# Mutating a nanobody against a Vagococcus carniphilus post-transcriptional regulator

This site combines helices and a loop, with aromatic rings sitting among amides and carboxylates. The chemical problem is to cover the greasy parts without stranding polar groups away from water. The target is a post-transcriptional regulator from Vagococcus carniphilus, and the binder is a nanobody, numbered sequentially along its chain.

Target: MTKISRTKRWLLKSVVKDWLNNLASNGYQGVTENDVWEYLCEYRWKKSSPETIALIKEDIEKMTPNEFFDYQQMKAMMTNDCQNIDDLM

Starting nanobody: EVQLVESGGGLVQPGGSLRLSCVGSGRYFGVAVLGWYRQAPGQEPEFLARIFVGGGTKYADSVKGRFTISRDLAKSTVYLQMDYLKPEDTAVYYCNAKVGFRNINAWGQGTQVTVSS

Every structure and binding change here is computed, and none is measured. Each candidate is compared with the baseline, the best design so far. The starting nanobody is not placed reliably on the target, so its contacts are unknown.

## Candidate 1: G54T+K98L+F101P

The binder's Gly54 in CDR2 gains a side chain, while CDR3 gives up a charge and an aromatic ring. Predicted affinity falls. Placement stays uncertain, so contacts cannot explain the drop.

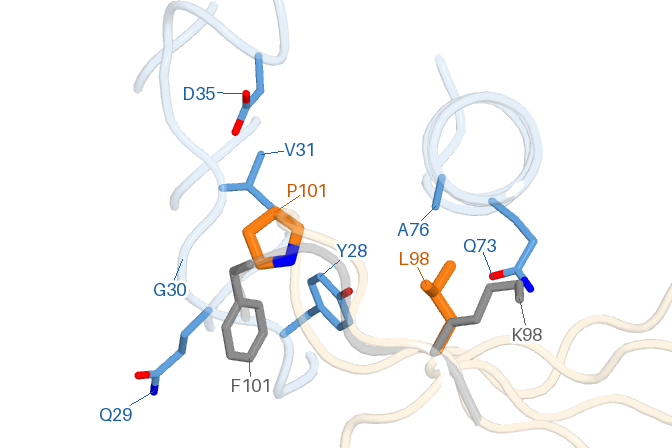
F101P and K98L near target Tyr28, Asp35 and Gln73, with the old binder overlaid on the new pose; old side chains are gray, new ones orange and target residues blue. Throughout, dashed lines are the polar contacts of just the one model drawn; some don't hold up in repeat predictions, and the text doesn't count them.

## Candidate 2: Y28A+F52L+G100D

The binder loses rings in CDR1 and CDR2, and an acid replaces Gly100 in CDR3. This candidate is predicted to bind worse. With no dependable pose, no single mutation can be blamed.

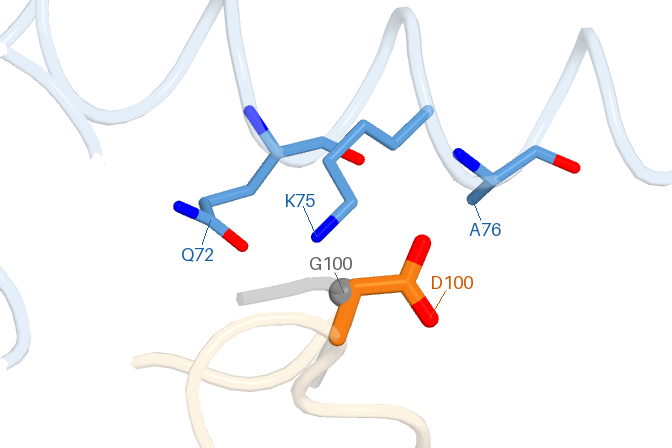
G100D near target Gln72, Lys75 and Ala76.

## Candidate 3: R102P

Proline replaces the binder's Arg102 in CDR3, removing a charge and restricting the backbone. The result underperforms in silico. Either effect could matter, but the pose remains unresolved.

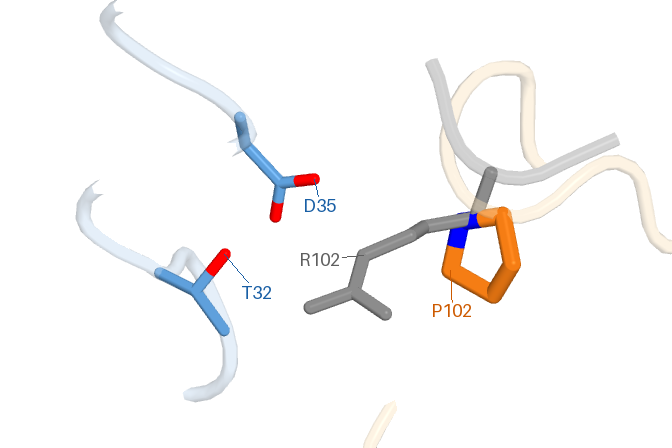
R102P near target Thr32 and Asp35.

## Candidate 4: R27P+Y28Q+R102V

The binder drops arginines from CDR1 and CDR3 and trades Tyr28 for an amide. Together these are predicted to impair binding, again with no trustworthy interface to inspect.

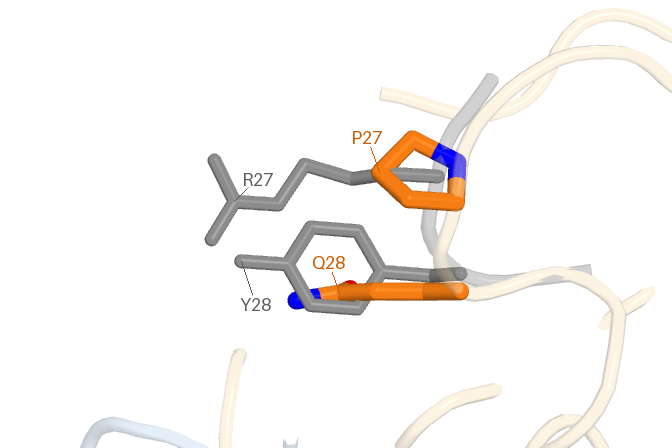
R27P and Y28Q, with the old binder overlaid on the new pose and no target residue close enough to draw.

## Candidate 5: F52A+K98L+F101Y

Here the binder's Phe52 shrinks, Lys98 turns hydrophobic and Phe101 gains a hydroxyl. The set is predicted to diminish binding. Placement is still unclear, and the starting sequence remains the baseline.

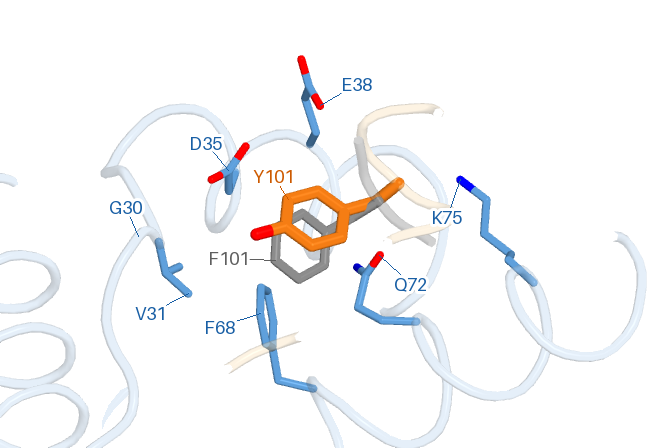
F101Y near target Asp35, Glu38, Phe68 and Gln72.

## Candidate 6: G30N

The binder's Gly30, a CDR1 residue with no known contacts, becomes asparagine. Predicted affinity rises sharply, and G30N joins the baseline.

The nanobody now has a well-defined pose, in which Asn30 hydrogen-bonds to the backbone of target Gly27. An amide suits a loop with exposed peptide groups, and replacing glycine may also stiffen CDR1.

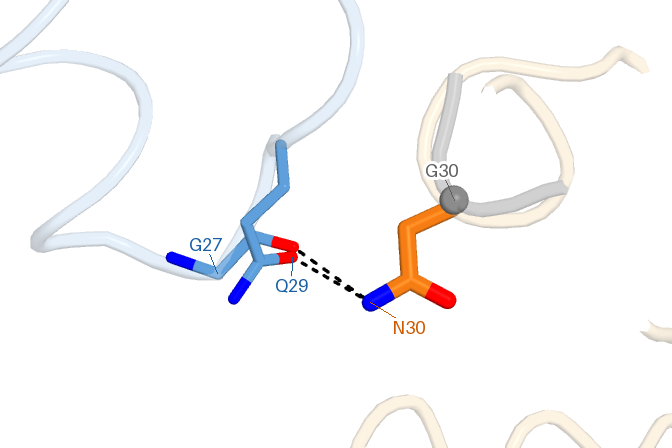
G30N near target Gly27 and Gln29.

## Candidate 7: F52I

The binder's Phe52 in CDR2 rests against target Gln73. With isoleucine there, the design is predicted to bind far worse and loses its defined pose. A flat ring may cover the glutamine, or support CDR2, in a way that a branched chain cannot.

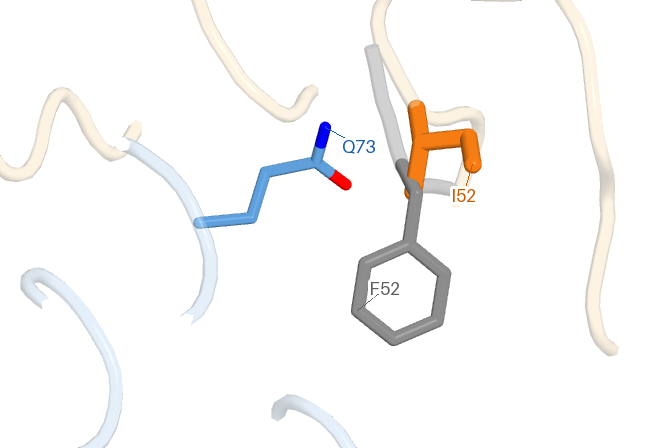
F52I near target Gln73.

## Candidate 8: F101R

Arginine replaces the binder's Phe101, which lies against target Asp35, Phe68 and Gln72. The swap is predicted to impair binding.

Arg101 forms salt bridges with target Asp35 and Glu38 but leaves Phe68. The binder also loses hydrogen bonds from Tyr28 to target Asp35 and from its Val31 backbone to target Gln72, plus Arg27's contact with target Gly30. The charge pairs apparently do not repay these losses.

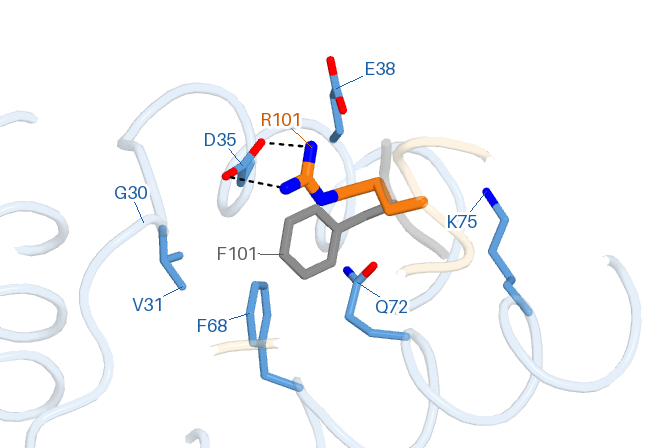
F101R near target Asp35, Glu38, Phe68 and Gln72.

## Candidate 9: Y28A

The binder's Tyr28 sits against target Gly30 and hydrogen-bonds to target Asp35. Cut back to alanine, it underperforms badly in silico, and the pose becomes uncertain. Glycine leaves room for a ring to approach the backbone, and a methyl group probably cannot fill that space.

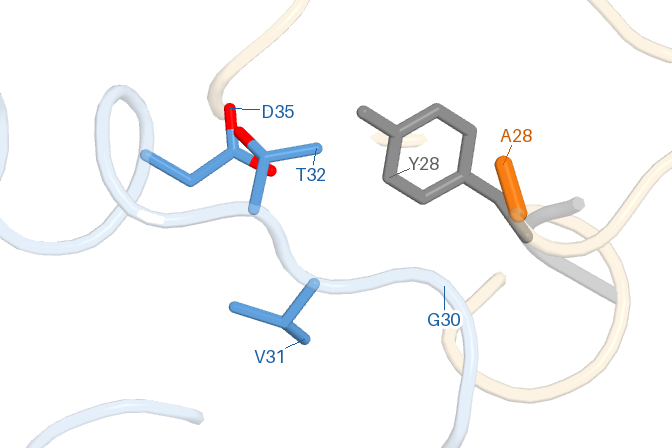
Y28A near target Gly30, Thr32 and Asp35.

## Candidate 10: Y28I+V33I+F101L

Isoleucines replace the binder's Tyr28 (touching target Gly30 and Asp35) and Val33 (touching Gln73), and leucine replaces Phe101 (touching Asp35, Phe68 and Gln72). Predicted affinity falls steeply.

Ile33 adds target Met77, Leu101 trades Asp35 for Tyr39 and Tyr71, and binder Arg102 bonds to the target's Gly30 backbone. However, Ile28 finds no lasting partner, binder Arg27 leaves target Gly30, and binder Val31 and Leu73 leave target Tyr28. Given Y28A, the missing tyrosine is a plausible cause, though it is not isolated here.

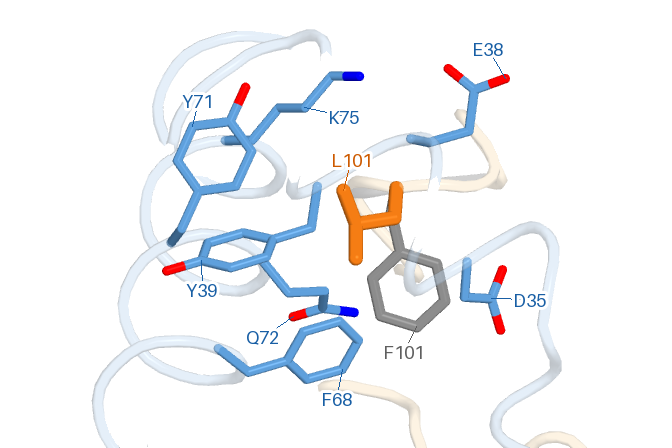
F101L near target Tyr39, Phe68, Tyr71 and Gln72.

## Candidate 11: Y28S+F52L+V99I

These mutations alter the binder's Tyr28 (against target Gly30 and Asp35), Phe52 (against Gln73) and Val99 (grazing Gln72). The combination is predicted to bind much worse, and no reliable pose survives. Removing either ring was already costly, so this says little about Ile99.

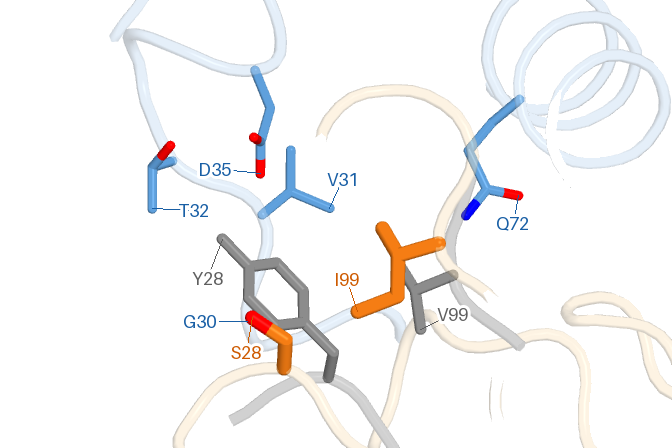
Y28S and V99I near target Gly30, Asp35 and Gln72.

## Candidate 12: V99Y

Tyrosine replaces the binder's Val99 in CDR3, which only brushes target Gln72. The mutation is predicted to boost binding and is carried forward.

Tyr99 lies against target Asp35 and Gln72 and hydrogen-bonds to the aspartate, while binder Phe101 gains target Glu38 and Tyr71. The longer side chain probably fills space that valine leaves open. Binder Tyr28 loses its own bond to Asp35, suggesting that its value goes beyond that bond.

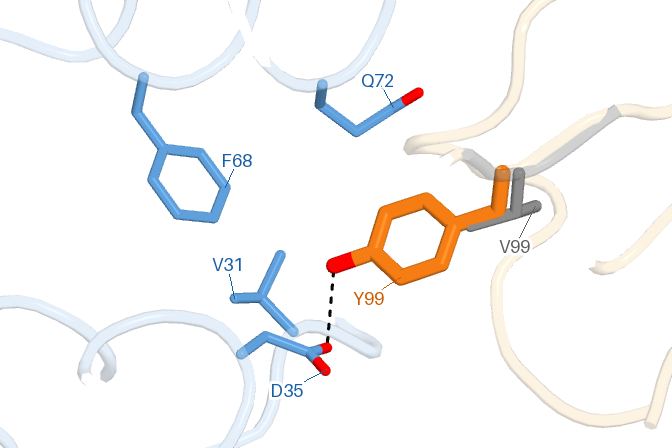
V99Y near target Asp35, Phe68 and Gln72.

## Candidate 13: G54L

The binder's Gly54, in marginal contact with target Gln73, becomes leucine. This candidate outperforms the baseline in silico and replaces it.

Leu54 nestles against target Tyr28, Pro65, Asn66 and Phe69, and binder Arg27 picks up target Thr32. Covering this largely nonpolar patch is the likely source of the gain.

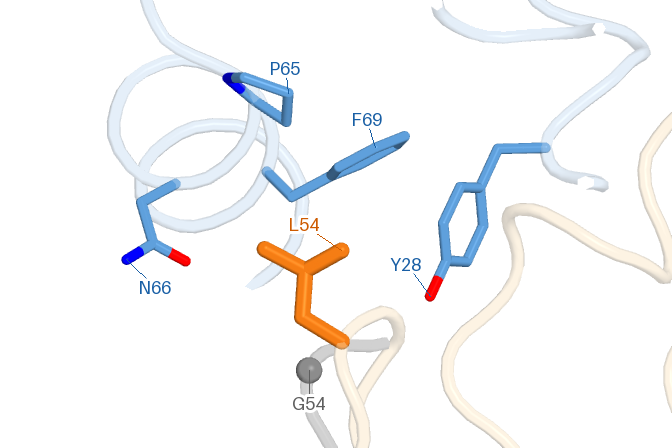
G54L near target Tyr28, Pro65, Asn66 and Phe69.

## Candidate 14: V53F

Phenylalanine replaces the binder's Val53, which touches target Tyr28, Phe69 and Gln73 and hydrogen-bonds to Gln73 through its backbone. It is predicted to diminish binding severely.

Phe53 keeps those partners, but CDR1 suffers. Binder Arg27 loses target Thr32 and its bond to the target's Gly30 backbone, and binder Val31 parts from target Val31. The extra bulk may wedge the neighboring loop away.

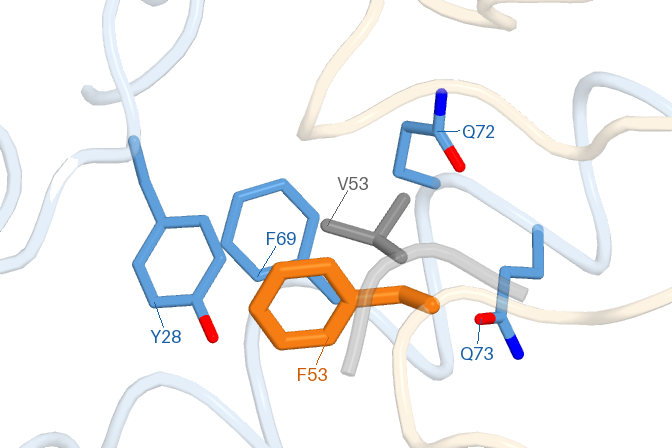
V53F near target Tyr28, Phe69 and Gln73.

## Candidate 15: Y28N+V53L+L54F

The binder's Tyr28, against target Gly30, becomes asparagine. Val53 and Leu54, which share target Tyr28 and Phe69, both grow. Predicted affinity drops a long way, and the pose is no longer dependable. Ring loss in CDR1 and crowding in CDR2 are both plausible, but cannot be separated.

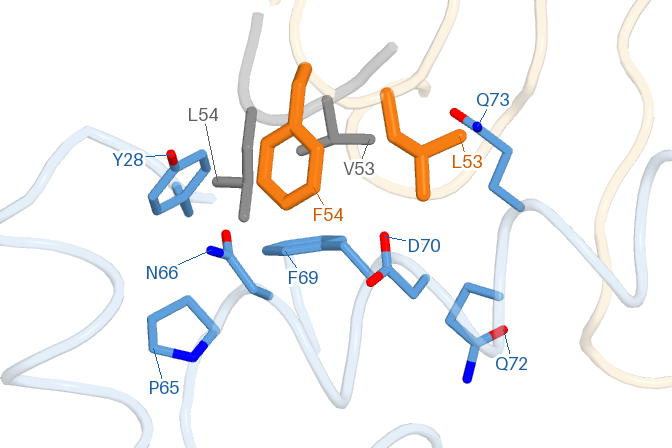
L54F and V53L near target Tyr28, Asn66, Phe69 and Gln73.

## Candidate 16: L34I+K58D+F101I

The binder's Leu34 in CDR1 and Lys58 in CDR2 have no consistent target partners, whereas Phe101 touches target Asp35, Glu38, Tyr39, Phe68, Tyr71 and Gln72. Changing them together is predicted to improve binding, and all are kept.

Ile101 retains those partners except Tyr39, while Ile34 and Asp58 stay out of contact. Binder Tyr28 regains its bond to target Asp35, and binder Arg102 gains contact with Asp35 and a salt bridge to Glu38. A smaller hydrophobe may let these neighbors settle, but indirect effects from the other mutations are possible too.

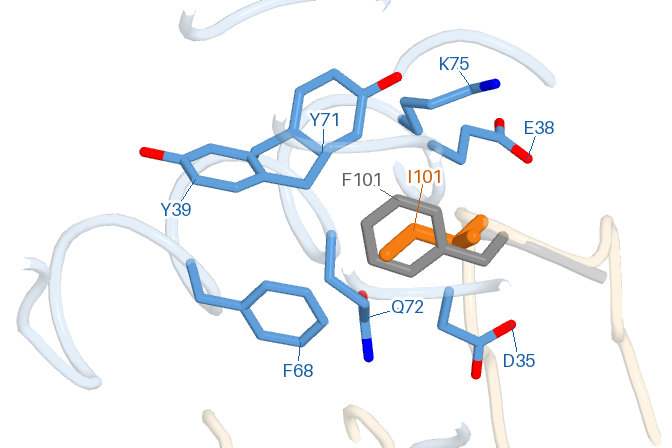
F101I near target Asp35, Glu38, Phe68, Tyr71 and Gln72.

## What this target wants

Candidate 16, G30N+L34I+G54L+K58D+V99Y+F101I, is the best design overall. It has a well-defined modelled interface and is predicted to bind far better than the start.

Final nanobody: EVQLVESGGGLVQPGGSLRLSCVGSGRYFNVAVIGWYRQAPGQEPEFLARIFVLGGTDYADSVKGRFTISRDLAKSTVYLQMDYLKPEDTAVYYCNAKYGIRNINAWGQGTQVTVSS

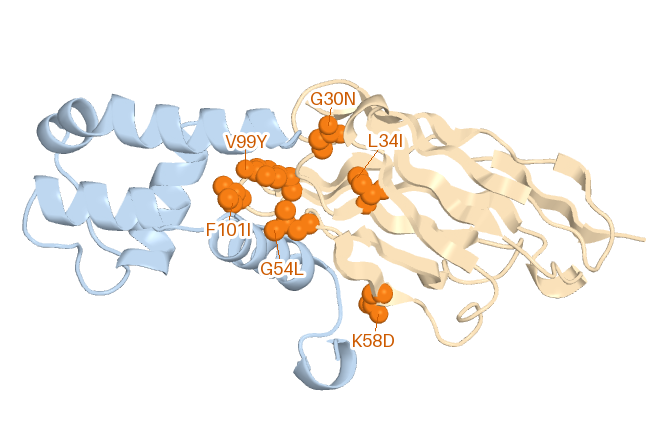
The final complex, with the target pale blue, the binder pale orange and side chains that differ from the start shown as orange spheres.

In the binder's CDR1, the predictions favor Tyr28's ring and Asn30's amide against the target loop around Gly27 and Gly30, with Arg27 alongside. In CDR2, they favor aromatic Phe52 against target Gln73, then compact Val53 and nonpolar Leu54 over target Tyr28 and Phe69.

In CDR3, they favor Tyr99 bonding to target Asp35, and a hydrophobe at binder position 101 covering target Phe68. Charge appears better placed at binder Arg102, which pairs with target Asp35 and Glu38. The backbones of binder Val31, Val53 and Gly100 also bond to target Gln72 or Gln73.

On the binder, the predictions argue against removing the rings at 28 or 52, enlarging 53, or putting arginine at 101. Check the whole interface after each mutation, because a residue can keep or gain contacts while its neighbors lose theirs.